Client: The target is a SUF system Fe-S cluster assembly regulator from Gammaproteobacteria.

Target sequence: MSKKVDPFSLRPTGGLIRGEIELLRLGKLPDYGLVIATLFVGADHLLTTNEITKCSKIPLATVRKLLKSLVDAGLLVSHRGSTGGYQLAQEAQRISIAEIIEAIDGPIILTECAGSHRGNNCALAGSCHLNEKWCELNREIVEKLQSISLEEFAR

Starting minibinder: QLKYKKHYSFEREQDVEINGKKRHLFLRVNIFAVDEDGSLKIASRVKLDGKLLDLSGKLSFPGENSKYDKDKFTEEDAKKLFLEYLELVIKALQ

Modelled complex:
């Protein structure tokens, strides 16, 4: 019933044009990771993989992968045994959605020129004085995602 | 009593020198208070120049194989373990 319409919509209506231009969008895995992470907000017990799979309706293999990524990033801690499961490593208000996205998909990079993994080819530098503006936009979006706590996001 | 356990959280950012180059280290550790069996559970988050590192399986947290008295384990004890781990992380990055 409660509708959270945010300016980013985790599934933008615009299409992704692969191979030529990297458009602004979150991948499916970071979306799923955020869904899983919100299940921990307000939880009063450890959540098992089975509980998470049932609640999220995300395939079991994918849930396992995402939980591993979140544990490896220090955002969840796992407990073994028959009473085991997962819990947040920190209070939900101290975890940002940027941290969740980063844990799953790596650094949040909106354009090639803002990132370190493919965008430092300077072929466009002379023809694109907009490079600074793209870097600034990327930084502002990352900062916004960093400002949104997991607790706020789960409301 | 079957809920989340108490925990201590520590965070440090500092420049470190690695192979003659200054790098920016971020370390956050959440140490959950001692379980009923005396063991610690921890979650760590390590970044170098903003890039998340996975040190699991490569570096052990001090005291992860030790047993502690849950009634006597304090924030000061946890801070000591955090500082020891910070030293180990810096050494491992050399």
């Amino acid at each position: 019933m409660s509708k959270k319409v945010d300016p980013f919509s985790l599934r933008p209506t615009g299409g992704l044009i692969r191979g030529e231009i990297e458009l602004l969008r979150l991948g499916k895995l970071p979306d799923y990771g955020l869904v899983i992470a919100t299940l921990f907000v307000g939880a009063d017990h450890l959540l098992t993989t089975n509980e998470i799979t049932k609640c999220s309706k995300i395939p079991l293999a994918t849930v396992r992968k995402l939980l591993k990524s979140l544990v490896d990033a220090g955002l969840l801690v796992s407990h073994r045994g028959s009473t085991g499961g997962y819990q947040l490593a920190q209070e939900a208000q101290r975890i940002s959605i940027a941290e969740i996205i980063e844990a799953i998909d790596g650094p949040i990079i909106l354009t090639e020129c803002a990132g370190s993994h493919r965008g430092n080819n300077c072929a466009l530098a002379g023809s694109c004085h907009l490079n600074e503006k793209w870097c600034e936009l990327n930084r502002e979006i990352v900062e916004k995602l960093q400002s949104i706590s997991l607790e706020e996001f789960a409301r | 009593q079957l809920k989340y356990k108490k925990h201590y959280s520590f965070e440090r950012e500092q420049d470190v020198e690695i192979n003659g180059k200054k790098r920016h280290l971020f370390l956050r550790v959440n140490i959950f208070a001692v379980d009923e069996d005396g063991s610690l559970k921890i979650a760590s988050r390590v970044k170098l120049d903003g890039k998340l590192l996975d040190l699991s399986g490569k570096l052990s947290f001090p005291g992860e194989n030790s047993k502690y008295d849950k009634d006597k384990f304090t924030e000061e004890d946890a801070k000591k373990l955090f500082l020891e781990y910070l030293e180990l992380v810096i050494k491992a990055l050399q």

Consultant: Every structure and binding outcome here is computed, and none comes from a measurement.

Client: How does R28Q/S44Q/R45H fare against the starting design?

Consultant: Predicted binding is much weaker, and the mutant cannot be placed reliably. Originally, binder R28 in strand 2 and R45 in strand 3 form salt bridges with target E99, and R45 also reaches E102. Losing positive charge beside these acids may hurt, though S44, at the interface's margin, changes too.

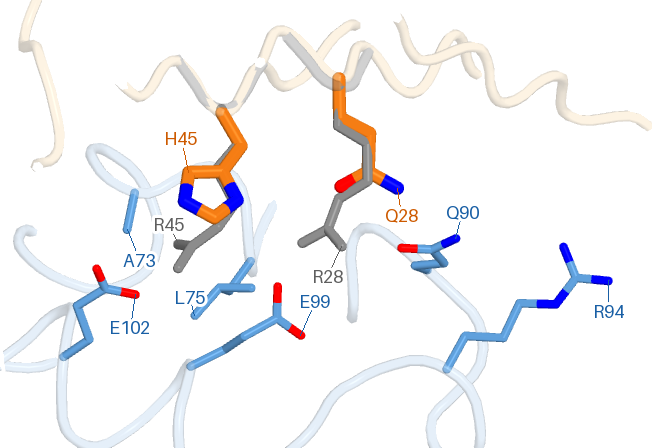
R45H and R28Q overlaid on the earlier pose near target Q90, E99 and E102, with old side chains gray, new ones orange and target residues blue. Dashes in these pictures mark polar contacts in a single prediction; some don't hold up in repeat predictions, and the text doesn't count them.

Client: What about F32T/K41L?

Consultant: It is predicted to bind far worse, with no dependable pose. Binder F32, in strand 2, lies against target V77, Q87 and A89, while K41, in strand 3, rests on target H79. Threonine is probably too small to replace the ring, but the edits aren't separated.

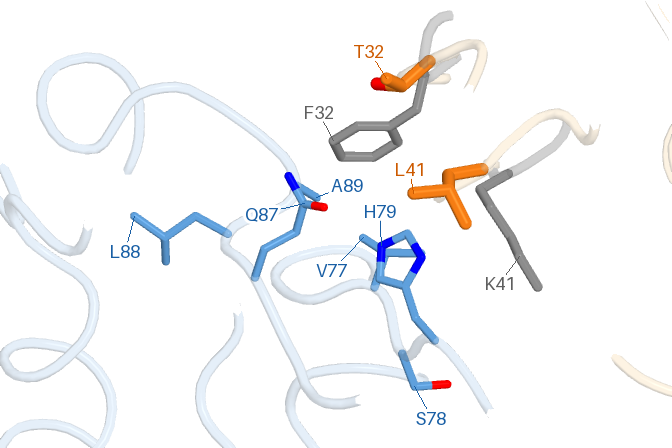
K41L and F32T overlaid on the earlier pose, beside target V77, H79 and A89.

Client: And R28N/K41Q?

Consultant: Predicted binding is much stronger, making this the baseline. Binder N28 keeps the hydrogen bond to target Q90 but gives up the E99 salt bridge, and Q41 still meets target H79. Elsewhere, binder E11 pairs with target R94, F32 gains H79, and R45 leaves E102 and meets G74. Shedding positive charge may help the binder settle near the target's basic residues, though neither edit is isolated.

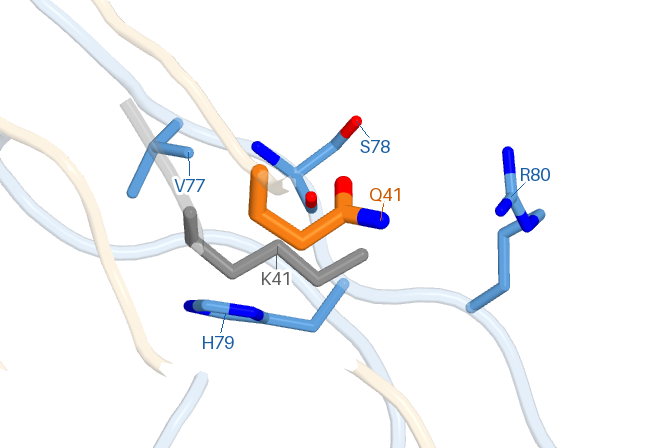
K41Q beside target S78, H79 and R80.

Client: What does E11P/S56A do to that baseline?

Consultant: It weakens predicted binding sharply and leaves the placement uncertain. Proline cannot make binder E11's salt bridge to target R94 and may disrupt strand 1. Alanine removes the hydroxyl from binder S56, a loop residue touching target D72. Either could matter.

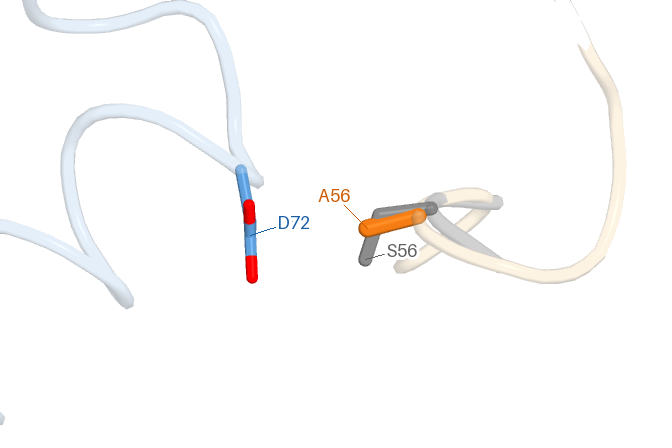
S56A overlaid on the earlier pose, next to target D72.

Client: How about A43G/K47E, both in strand 3?

Consultant: That mutant is predicted to bind far worse. The binder's A43 sat against target G74, whereas glycine only grazes nearby residues. Binder K47 paired with target E99, but glutamate finds no lasting partner, plausibly through charge repulsion. The pose shifts, and binder N28 loses its bond to target Q90.

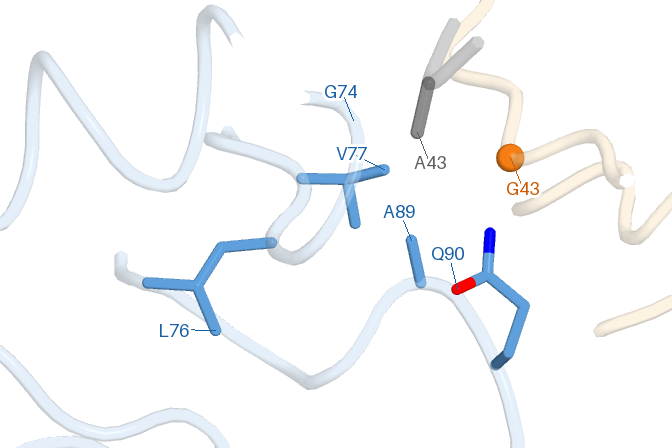
A43G near target G74, V77 and A89.

Client: What happens with D35T/A43S?

Consultant: Predicted binding is much weaker. Binder loop residue 35 loses its faint contact with target H79 and R80, yet S43 still meets target G74, and binder Q41 gains a hydrogen bond to the backbone of target S78. The contacts don't explain so large a drop.

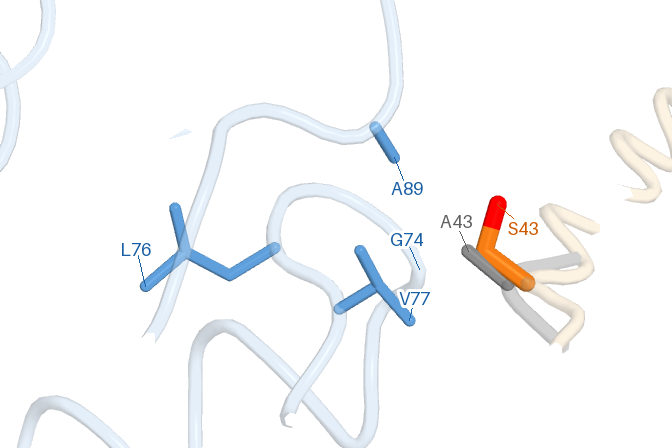
A43S beside target G74, L76 and V77.

Client: And N28R/A33I/S44M?

Consultant: It is predicted to bind worse. Binder R28 regains the salt bridge to target E99, while I33 stays off the interface and M44 remains peripheral. Binder R45 returns to target A73 and E102, losing G74 and R94, and K47 fits less closely against E99. The two arginines may crowd the same acidic patch.

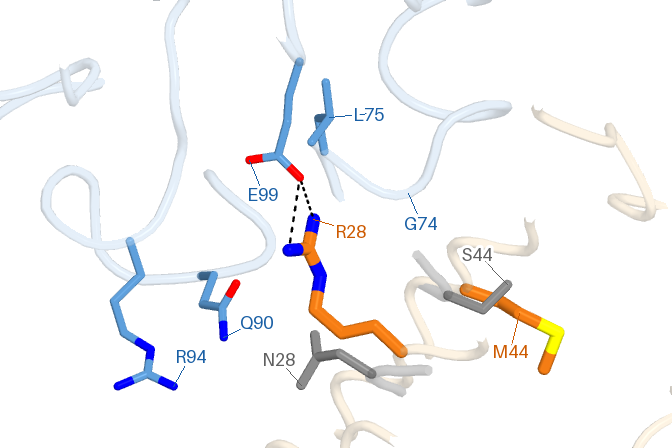
N28R and S44M with target G74, Q90 and E99.

Client: What comes of Q1N/Y4S/N30F?

Consultant: Predicted binding is far weaker, and no trustworthy pose emerges. Binder Q1 was marginal, but Y4, in the same loop, lay against target L46 and H79, which serine would struggle to cover. In strand 2, binder N30 hydrogen-bonded to the backbone of target A89, something a phenylalanine side chain cannot do.

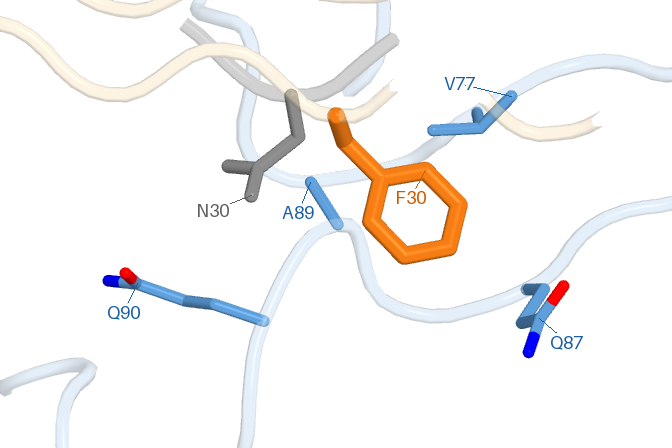
N30F near target V77, A89 and Q90.

Client: How does R45N/K47N compare?

Consultant: It is predicted to bind much worse, with its position unresolved. Both binder residues formed salt bridges with target E99, and R45 also lay along G74 and L75. Short, neutral asparagines probably supply neither the reach nor the charge.

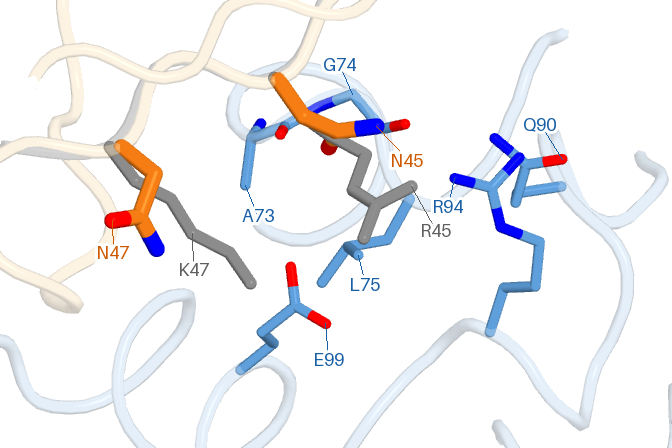
R45N and K47N overlaid on the earlier pose, near target L75, R94 and E99.

Client: What about K3F/V34F/R45L?

Consultant: Predicted binding is essentially unchanged, so the baseline stays. Binder F3 and F34 make new contacts with target L46 and H79, respectively. Binder L45 keeps target L75 but surrenders arginine's bonds to R94 and E99, and binder L2 loses target H45. The gains and losses may cancel.

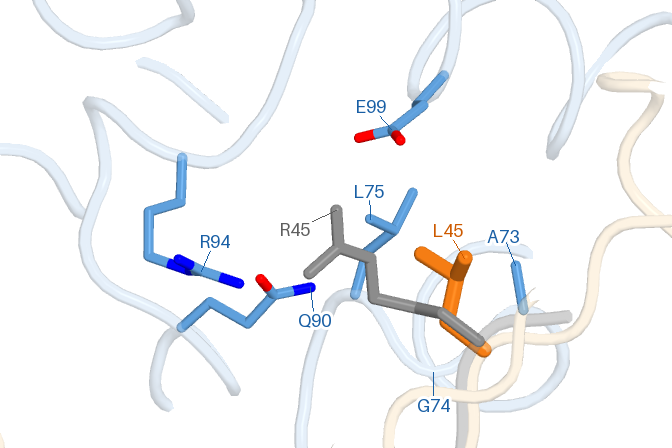
R45L beside target G74, L75 and E99.

Client: And R45L/A92V?

Consultant: Here predicted binding is much weaker. Binder L45 only brushes target L75 and its neighbors, so little replaces arginine's bonds. Binder position 92, in the helix, has no stable target contact either way. Valine might disturb the fold, or leucine might need supporting edits; the contacts don't settle it.

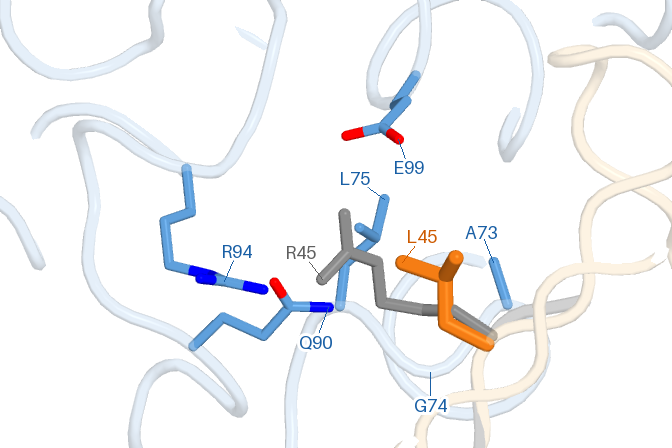
R45L near target A73, L75 and Q90.

Client: What does N28L/S39Q give?

Consultant: A mutant predicted to bind far worse. Leucine cannot keep binder N28's hydrogen bond to target Q90, and in strand 3, Q39 loses serine's bond to target R80. Binder F32 also slips off target H79 and Q87, while binder D54 comes near the like-charged target D72. These polar anchors may help hold the sheet in place.

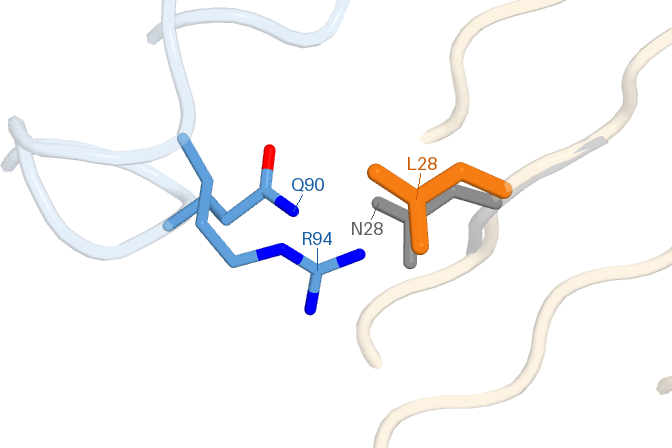
N28L next to target Q90 and R94.

Client: How about D35Y/L52K?

Consultant: Predicted binding is far weaker, and the binder has no convincing placement. Its loop residue L52 nestled against E99, E102 and A103 on a target helix. Lysine might seem suited to those acids, but leucine's compact shape may matter more. The bulky tyrosine at binder 35, near target H79 and R80, could also be responsible.

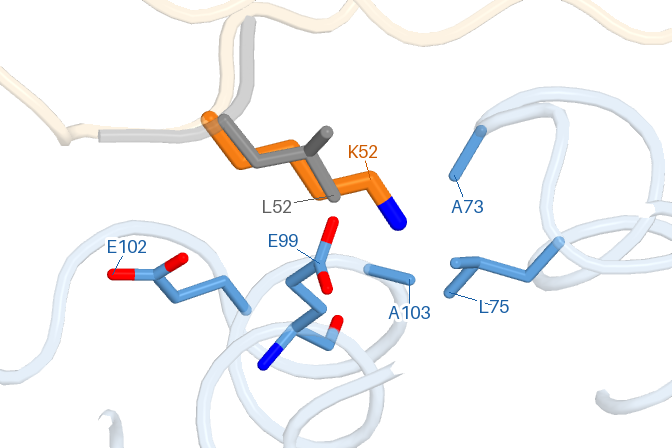
L52K overlaid on the earlier pose, by target E99, E102 and A103.

Client: And L2A/N30Q/K47M?

Consultant: It is predicted to bind much worse, again without a reliable pose. Alanine trims binder L2, which covered target D44, H45, L46 and Q87. Glutamine lengthens binder N30, possibly spoiling its bond to target A89, and methionine removes the charge that paired binder K47 with target E99.

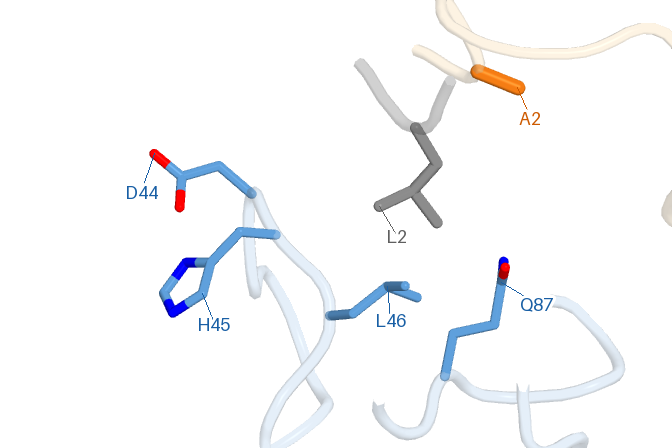
L2A overlaid on the earlier pose, beside target D44, H45, L46 and Q87.

Client: What happens with S39E/R45L/K51R?

Consultant: Predicted binding is stronger, and all three edits enter the baseline. Binder E39 turns a hydrogen bond with target R80 into a salt bridge, while L45 rests on target L75. Binder K51 hardly reached target E102, but arginine pairs with it, touches V142 and hydrogen-bonds to the backbone of I108. Together these plausibly outweigh losing R45's polar contacts and binder N28's bond to target Q90.

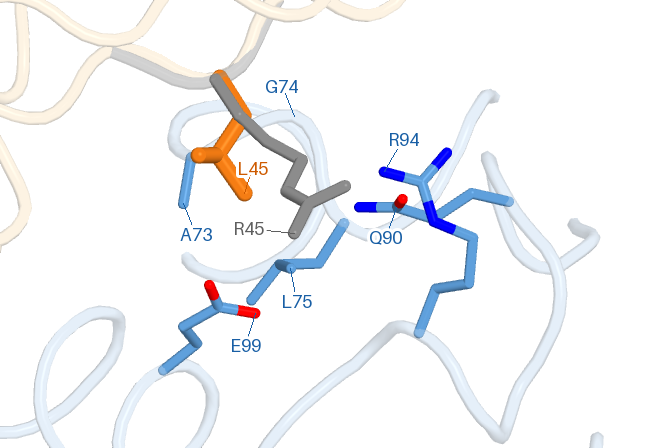
R45L with target L75, R94 and E99.

Client: How does K3F/F32M fare from there?

Consultant: It is predicted to bind far worse. Binder F3 spreads across the target's A43 to L46 loop and Q87. However, M32 keeps only target V77, losing the ring's contacts with H79 and A89, and binder N30 sits less snugly on A89. Flexible methionine seems a poor substitute for a flat ring.

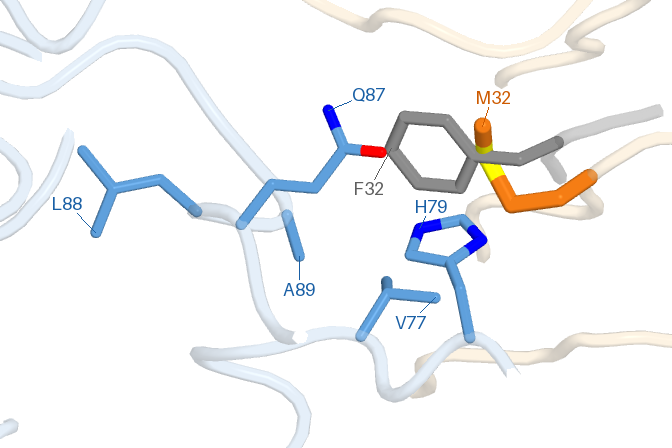
F32M near target V77, H79 and A89.

Client: And K3F/N28R?

Consultant: Predicted binding is stronger, so this becomes the baseline. Where lysine only skimmed the target, binder F3 covers target D44, H45, L46 and Q87. Binder R28 lies along target Q90 and hydrogen-bonds to the backbone of R94, both of which asparagine scarcely reached. N28R was in a losing mutant earlier, so it may fit better with leucine at binder 45. F3's presence here also points to F32M as the previous mutant's likely problem.

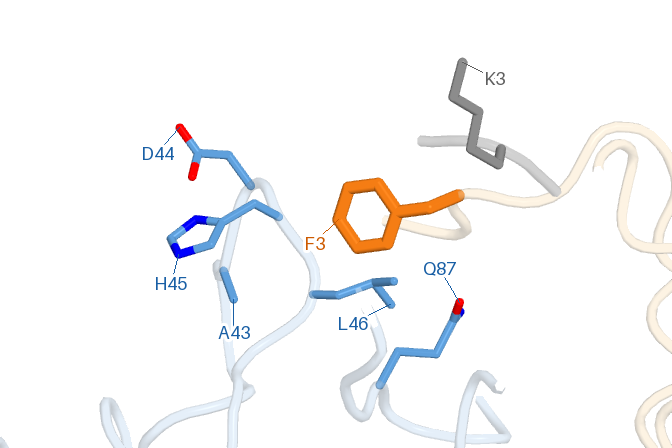
K3F beside target D44, H45, L46 and Q87, with the old binder overlaid on the new pose.

Client: What about V34A/I42V/A43Y?

Consultant: Predicted binding is much weaker. Binder positions 34 and 42 lose their faint contacts with target H79 and V77. Binder Y43 reaches target V71, V77 and the backbone of S78 instead of G74, but binder F32 loses target A89. The larger ring may wedge the surfaces apart despite its new contacts.

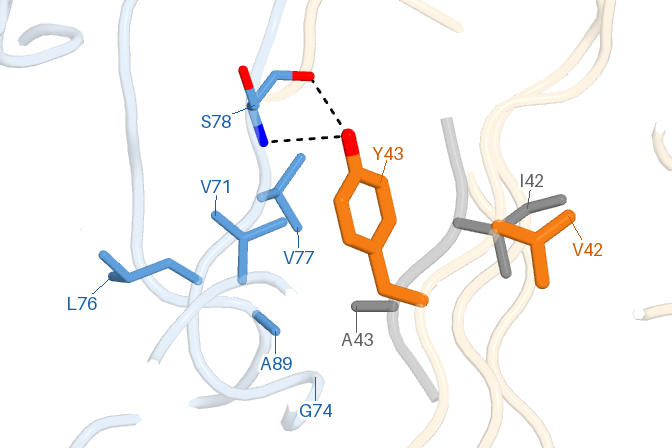
A43Y and I42V near target V71, G74, V77 and S78.

Client: Which design is best overall?

Consultant: The baseline established by K3F/N28R, which has a confidently modelled interface and is predicted to bind far better than the start. With R28 restored, its net edits are K3F/S39E/K41Q/R45L/K51R.

Final sequence: QLFYKKHYSFEREQDVEINGKKRHLFLRVNIFAVDEDGELQIASLVKLDGRLLDLSGKLSFPGENSKYDKDKFTEEDAKKLFLEYLELVIKALQ

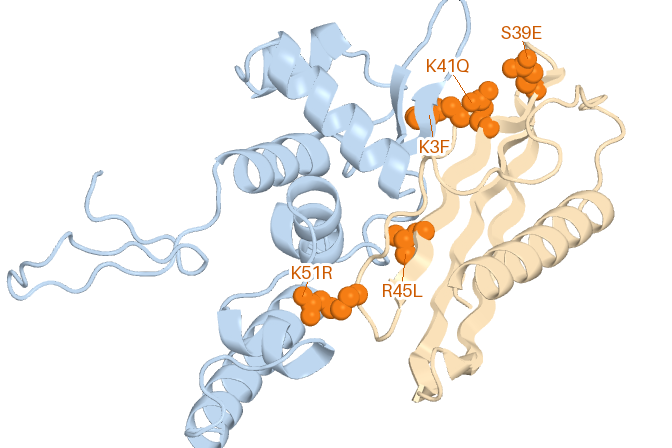
The whole final complex, with the target pale blue, the binder pale orange and side chains that differ from the start as orange spheres.

Client: So what does this target want from a binder?

Consultant: Edits always came in groups, so individual preferences are inferences. The predictions favor aromatic binder residues: F32 over target V77 and A89, Y4 against H79 and Q87, and F3 on the loop from D44 to L46. They favor alanine at binder 43 against target G74, and leucine at 52 against E102 and A103. Leucine at binder 45 suits target L75, given supporting edits.

Around these, they favor matched charges: binder E39 with target R80, K47 with E99, and R51 with E102. Binder N30 bonds to the backbone of target A89, position 28 takes asparagine or arginine near target Q90 depending on its neighbors, and glutamine at 41 is carried in every improved design.

They disfavor mutants that lose the ring at binder 32, replace N30 or A43, remove K47's positive charge, or put lysine at 52. Extra contacts alone are not enough, since several mutants gain some while loosening existing ones and are predicted to bind worse.